Reading side-chain changes in a minibinder against an almond DUF4219 protein

The target is a DUF4219 domain-containing protein from almond, Prunus dulcis, possibly just one domain of it. The site is a largely helical surface with adjoining loops, faced by two helices of a 91-residue minibinder.

Target sequence: MASEPGTAELRTPVFNGENYEFWSIRMKTILKSHGLWDLVENGFDVSDPKPGKEEEEGSKVAEVEKSTMAEILMKDARALGLIQSAVSDQIFPKILNEETSKGAWDILKQEFRGDK

Starting binder: SIPADEARLADLKAGIVLVADLIVFYKNKIDALEEELANLDDDDEDVPHLRHMLKRSKKHYAKNKVIYALAIEMAERTAERIRRKKAAQNN

Folding the sequences together gives this model.
């Protein structure tokens, strides 16, 4: 049972293709505990910082938007990694090509939702 | 504000811990795939699939290492901003 379910520190449930509804509920709970579920569910826009009201005196607004986008990207990578670490080796290839956590999540949902 | 910056710093620190664990996860995945490939002839029917998995795992590994380094830098900047704001309050 080759694939470690991550290190001892990740402690995610492992989806093997069965009982998707149970796995998804547990995985949602874990993602919520990390503050990541809204990002997985809704995704994010890679916006230019252009709805700027940069006239709002400021480089402060631009700095805040730059930092915020970087944090969103870091959070998404964490969510994607958590999801990829929560599947078996047989499932892993199905989501390995995805660049976003929402993309990975939606593939599993689309393929396995309604699994009994 | 200082409370907002402190919350941001705490979030960055928690994320750094998680990304460090994910880096180990992807490294272990890479090592296992490389070992499996080393035991196969180049014309084995499983080789193209395993090479693809290896390529993608390396991409995620590299991405998380970049994000780790960026998160460290952002945490240092946020901590310094907090120190400056606290010093300004003492003037």

All structures and binding changes here come from computation, not experiment. Each mutant is made from and compared with the template, the best binder so far.

1. R56M with K63R is predicted to impair binding. Binder Arg56 hydrogen-bonds to target Leu96 and Asn97 and forms a salt bridge with Glu99. Methionine keeps only the packing, which probably outweighs Arg63's added contact with target Glu99. The binder's first helix also loses some packing against target Leu10.

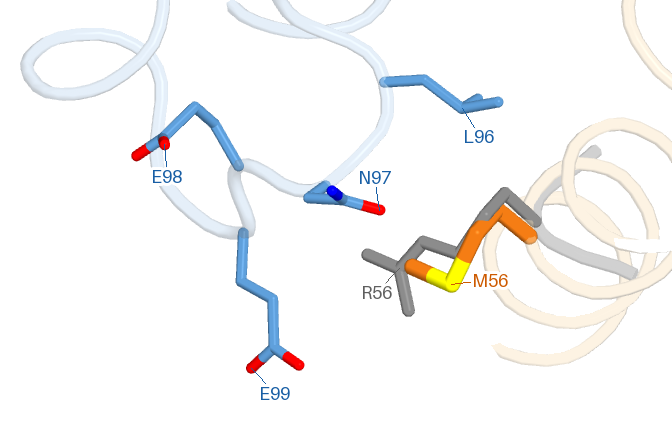
R56M beside target Leu96, Asn97 and Glu99, with the old side chain gray, the new one orange and target residues blue. These views use one predicted model apiece and draw its polar contacts as dashes; the text follows the consensus of the predictions, so the two can differ.

2. K29G with R81M is expected to reduce affinity sharply. Binder Lys29 pairs with target Asp89 and lies against Phe92. Glycine does neither, and binder Phe25 loses Phe92 too. Position 81 has no steady contact either way, making the missing lysine the likelier cause.

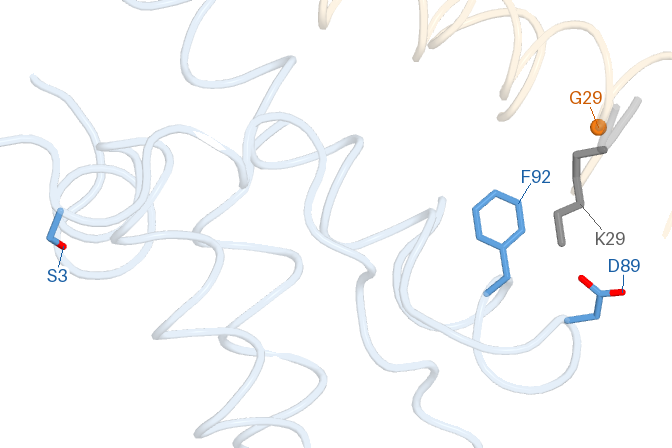
K29G near target Asp89 and Phe92.

3. R56K with A71R is far less likely to bind, by the model. No reliable complex emerges, so new contacts cannot be read. Lysine keeps binder Arg56's charge but has fewer hydrogen-bond donors, while arginine may be too large where binder Ala71 meets target Met74.

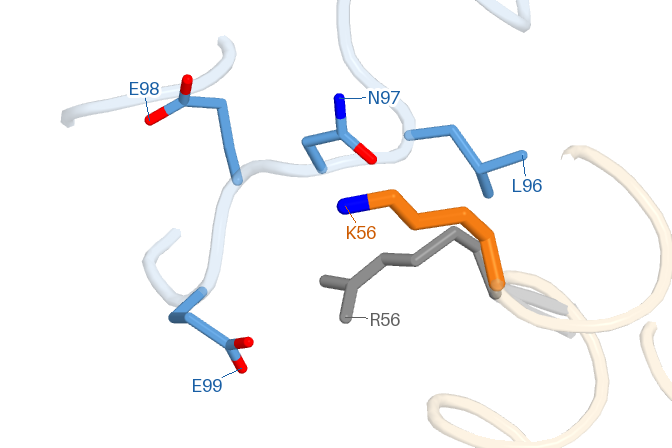
R56K overlaid on the template's pose, near target Leu96, Asn97 and Glu99.

4. L18K, A71L and R81L together are predicted to be strongly deleterious, leaving the binder's placement uncertain. Binder Leu18 rests on target Arg78 and Leu82, where lysine would put a positive charge beside another. Enlarging binder Ala71 could again crowd target Met74.

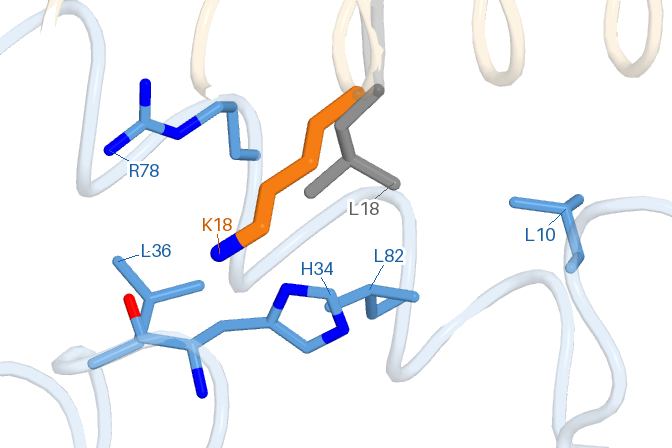
L18K overlaid on the template's pose, near target Arg78 and Leu82.

5. R8L, L22D and N28Q are predicted to destabilize the complex severely. No convincing arrangement is found. Binder Leu22 covers target Leu10, Arg78 and Gly81, and aspartate would probably be costly to bury there. Leucine also cannot reproduce binder Arg8's salt bridge with target Glu71.

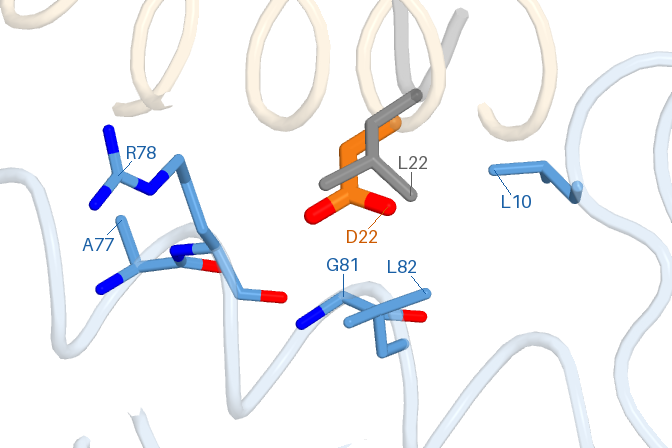
L22D overlaid on the template's pose, near target Leu10, Arg78 and Gly81.

6. With D11I, K29G and I67T, predicted binding is greatly impaired, and the docking is unresolved. Binder Asp11 only grazes target Lys75 and Arg78. The likelier costs are losing Lys29 again and putting polar threonine where binder Ile67 meets target Met74.

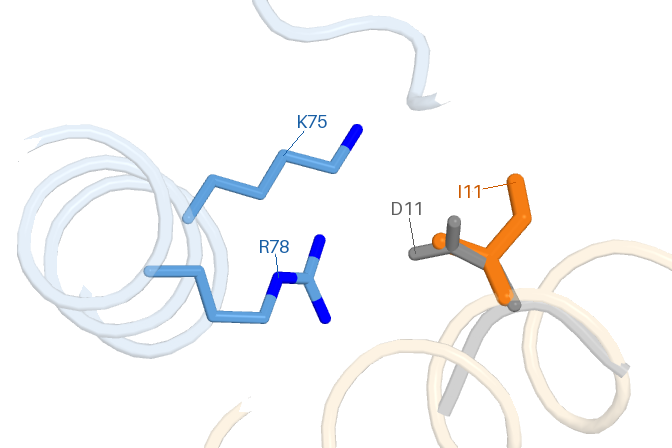
D11I overlaid on the template's pose, near target Lys75 and Arg78.

7. D11Q, Y26V and N28K are expected to lower affinity greatly. The model cannot place this mutant with confidence. Binder Tyr26 lies over target Gly81 and hydrogen-bonds to Gln84, and valine has neither its reach nor its hydroxyl. The other replaced residues make little or no contact.

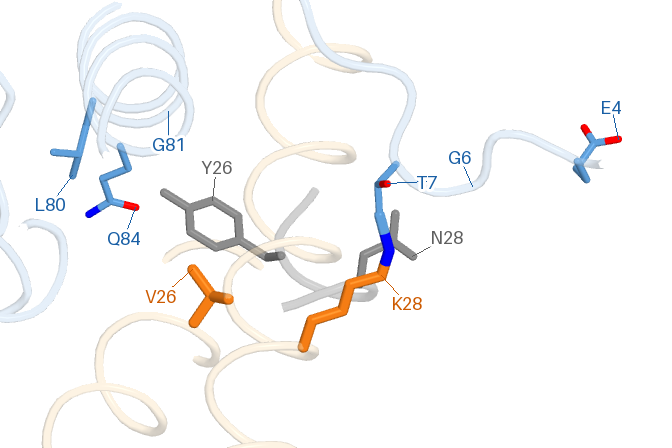
Y26V and N28K near target Glu4, Gly81 and Gln84.

8. Y26K, M53E and R56E make binding much less likely in the model, with no dependable pose. Besides removing the tyrosine, they put a charge where binder Met53 touches nonpolar target Pro93 and Leu96, and an acid opposite target Glu99. Any of these could be responsible.

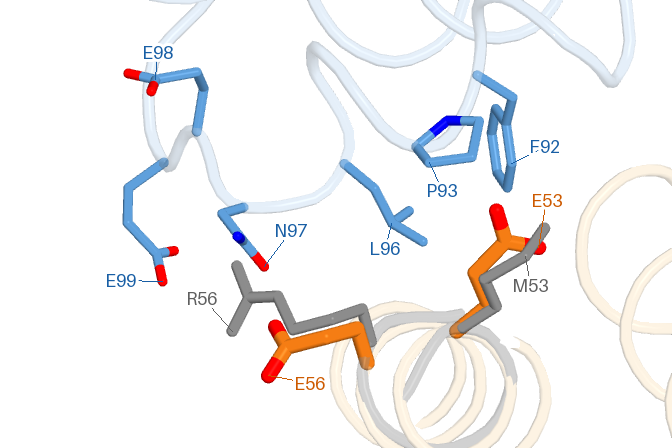
R56E and M53E overlaid on the template's pose, near target Pro93, Leu96 and Glu99.

9. D21L, F25P and K29V are predicted to impair binding severely. No clear binding mode remains. Proline would remove binder Phe25's broad contact with target Leu10, Gln84, Ser85 and Phe92, and may distort the helix. Valine cannot pair with target Asp89. Any benefit from removing binder Asp21's charge near target Glu9 is hidden.

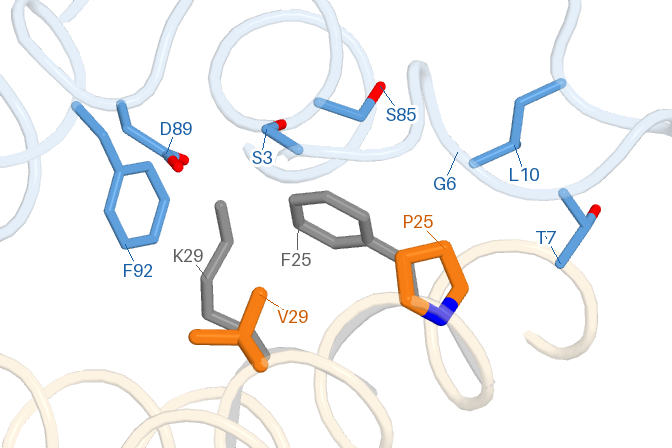
F25P and K29V overlaid on the template's pose, near target Ser85, Asp89 and Phe92.

10. For D11E, L22Y and Y26F, the prediction is strongly deleterious, without a trustworthy complex. Tyrosine may not fit binder Leu22's space against target Gly81, and phenylalanine at 26 lacks the hydroxyl for bonding to target Gln84. Even conservative-looking substitutions can remove a specific interaction.

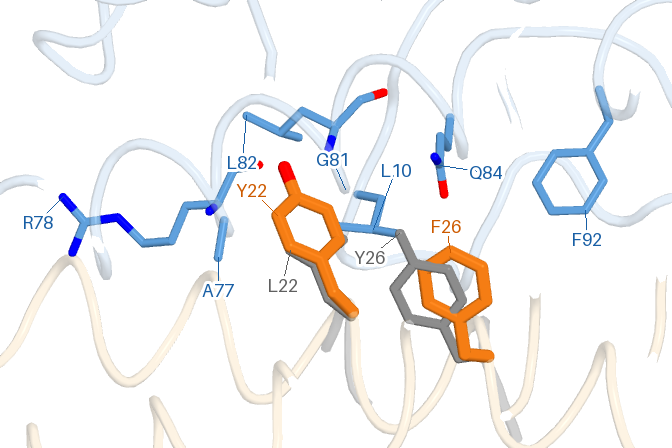
L22Y and Y26F overlaid on the template's pose, near target Arg78, Gly81 and Gln84.

11. K63Q, I67L and M74A are expected to reduce affinity substantially. Binder Leu67 keeps target Met74 and adds Ala77, but Gln63 loses the lysine's hydrogen bond to the target Glu99 backbone. Alanine gives up binder Met74's packing against target Glu71 and Met74, and binder Leu22 leaves target Leu10. The losses apparently dominate.

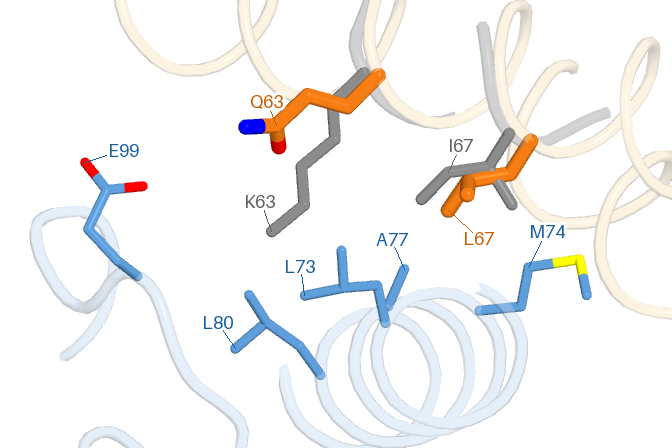
I67L and K63Q near target Met74, Ala77 and Glu99.

12. R8Y, S57V and A69E are predicted to improve binding. Binder Ser57 only brushes target Phe92 and Leu96, whereas valine packs against both, a plausible gain on this nonpolar patch. Binder Tyr8 replaces the salt bridge to target Glu71 with a hydrogen bond, and position 69 stays out of steady contact. Their separate contributions are unknown, and all three enter the template.

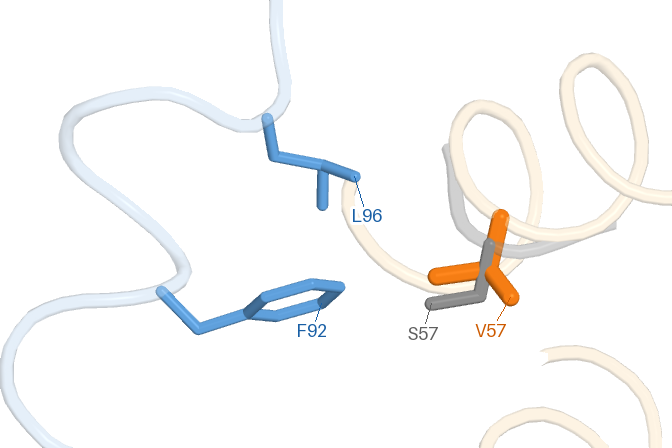
S57V near target Phe92 and Leu96.

13. L18F, Y26W and K59G are predicted to destabilize the complex greatly. The resulting pose is too uncertain to interpret. Larger rings may fit poorly where binder Leu18 meets target Arg78 and Leu82 and Tyr26 meets Gln84. Glycine removes binder Lys59's salt bridge to target Glu99 and could loosen the helix.

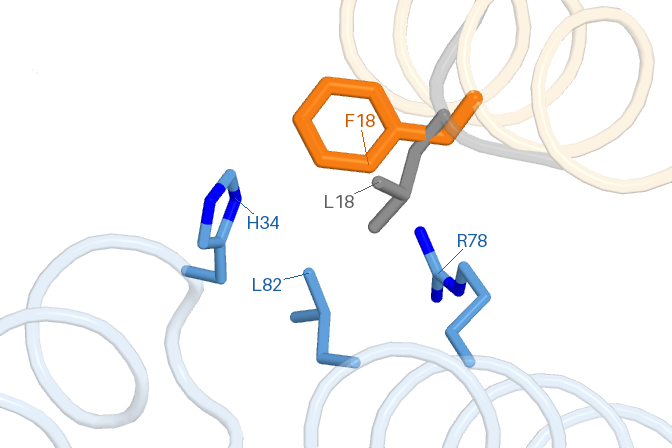
L18F overlaid on the template's pose, near target His34, Arg78 and Leu82.

14. Y8L with V57L is much less likely to bind, by the model. Binder Leu8 touches target Glu71 without the hydrogen bond, and Leu57 keeps target Phe92 but loses Leu96. A new salt bridge from binder Asp11 to target Arg78 does not compensate. Shape at 57 may matter as much as hydrophobicity.

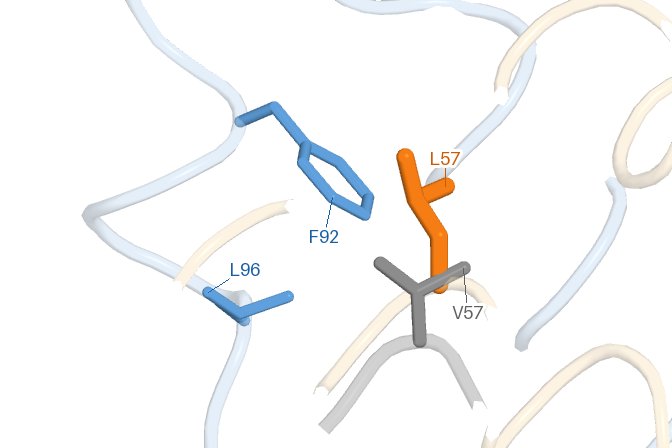
V57L near target Phe92 and Leu96.

15. L18A with Y26H is expected to reduce affinity. Binder His26 preserves the hydrogen bond to target Gln84, but Ala18 touches only Arg78 and no longer reaches Leu82. Binder Val19 also loses its packing on target Arg78, as Arg56 does on Asn97. Thinner packing is a reasonable explanation.

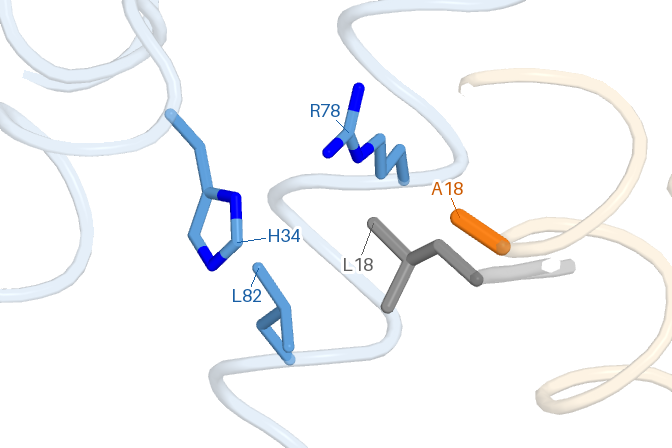
L18A near target His34, Arg78 and Leu82.

16. H49Y with M53L is predicted to be neutral. Binder Tyr49 sits against target Pro93, which histidine only skims, and Leu53 keeps methionine's contacts with Pro93 and Leu96. The extra contact brings no evident gain, and the template is unchanged.

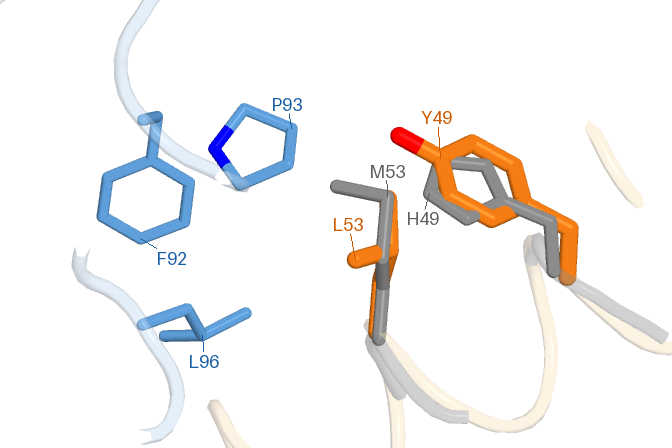
M53L and H49Y near target Phe92, Pro93 and Leu96.

17. K63R with I67V is expected to enhance affinity. In this template, binder Lys63 only just reaches target Ala77 and Glu99. Arginine packs against Ala77 and engages Glu99 through both a backbone hydrogen bond and a salt bridge. Binder Val67 retains target Met74, and Tyr26 regains contact with Gly81. Both substitutions are kept. Arginine looks helpful, although it is never tested alone and does not rescue R56M in mutant 1.

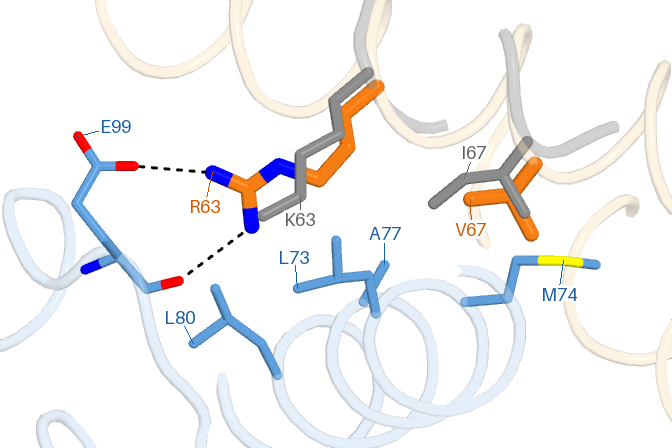
K63R and I67V near target Met74, Ala77 and Glu99.

The best design is mutant 17, carrying R8Y, S57V, K63R, I67V and A69E. It is predicted to bind far better than the starting binder, with a confidently modelled interface.

Final binder: SIPADEAYLADLKAGIVLVADLIVFYKNKIDALEEELANLDDDDEDVPHLRHMLKRVKKHYARNKVVYELAIEMAERTAERIRRKKAAQNN

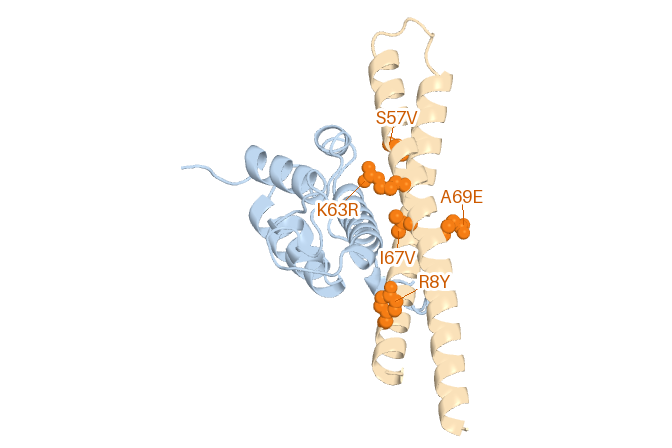
The final complex, with the target pale blue, the binder pale orange and side chains that differ from the start as orange spheres.

What does this target want? Since substitutions always come in groups, each single-position preference is an inference. On the binder's first helix, the predictions favor leucines at 18 and 22 against the target surface around Arg78, Gly81 and Leu82, and Phe25 across Gln84, Ser85 and Phe92. They also favor polar partners: Tyr8 for target Glu71, Tyr26 for Gln84 and Lys29 for Asp89.

On the second helix, they favor methionine or leucine at 53 and a compact valine at 57 for the target's Phe92, Pro93 and Leu96 patch. Binder Val67 and Met74 supply nonpolar cover for target Met74. The target's Leu96 to Glu99 loop suits donors and positive charge, provided by binder Arg56, Lys59 and Arg63. Binder His52 and His60 add hydrogen bonds but are never varied.

The predictions argue against charges on the nonpolar contacts, glycine or proline in the contacting helices, extra bulk at 18, 22, 57 or 71, and giving up the polar contacts of Tyr26, Lys29 or Arg56.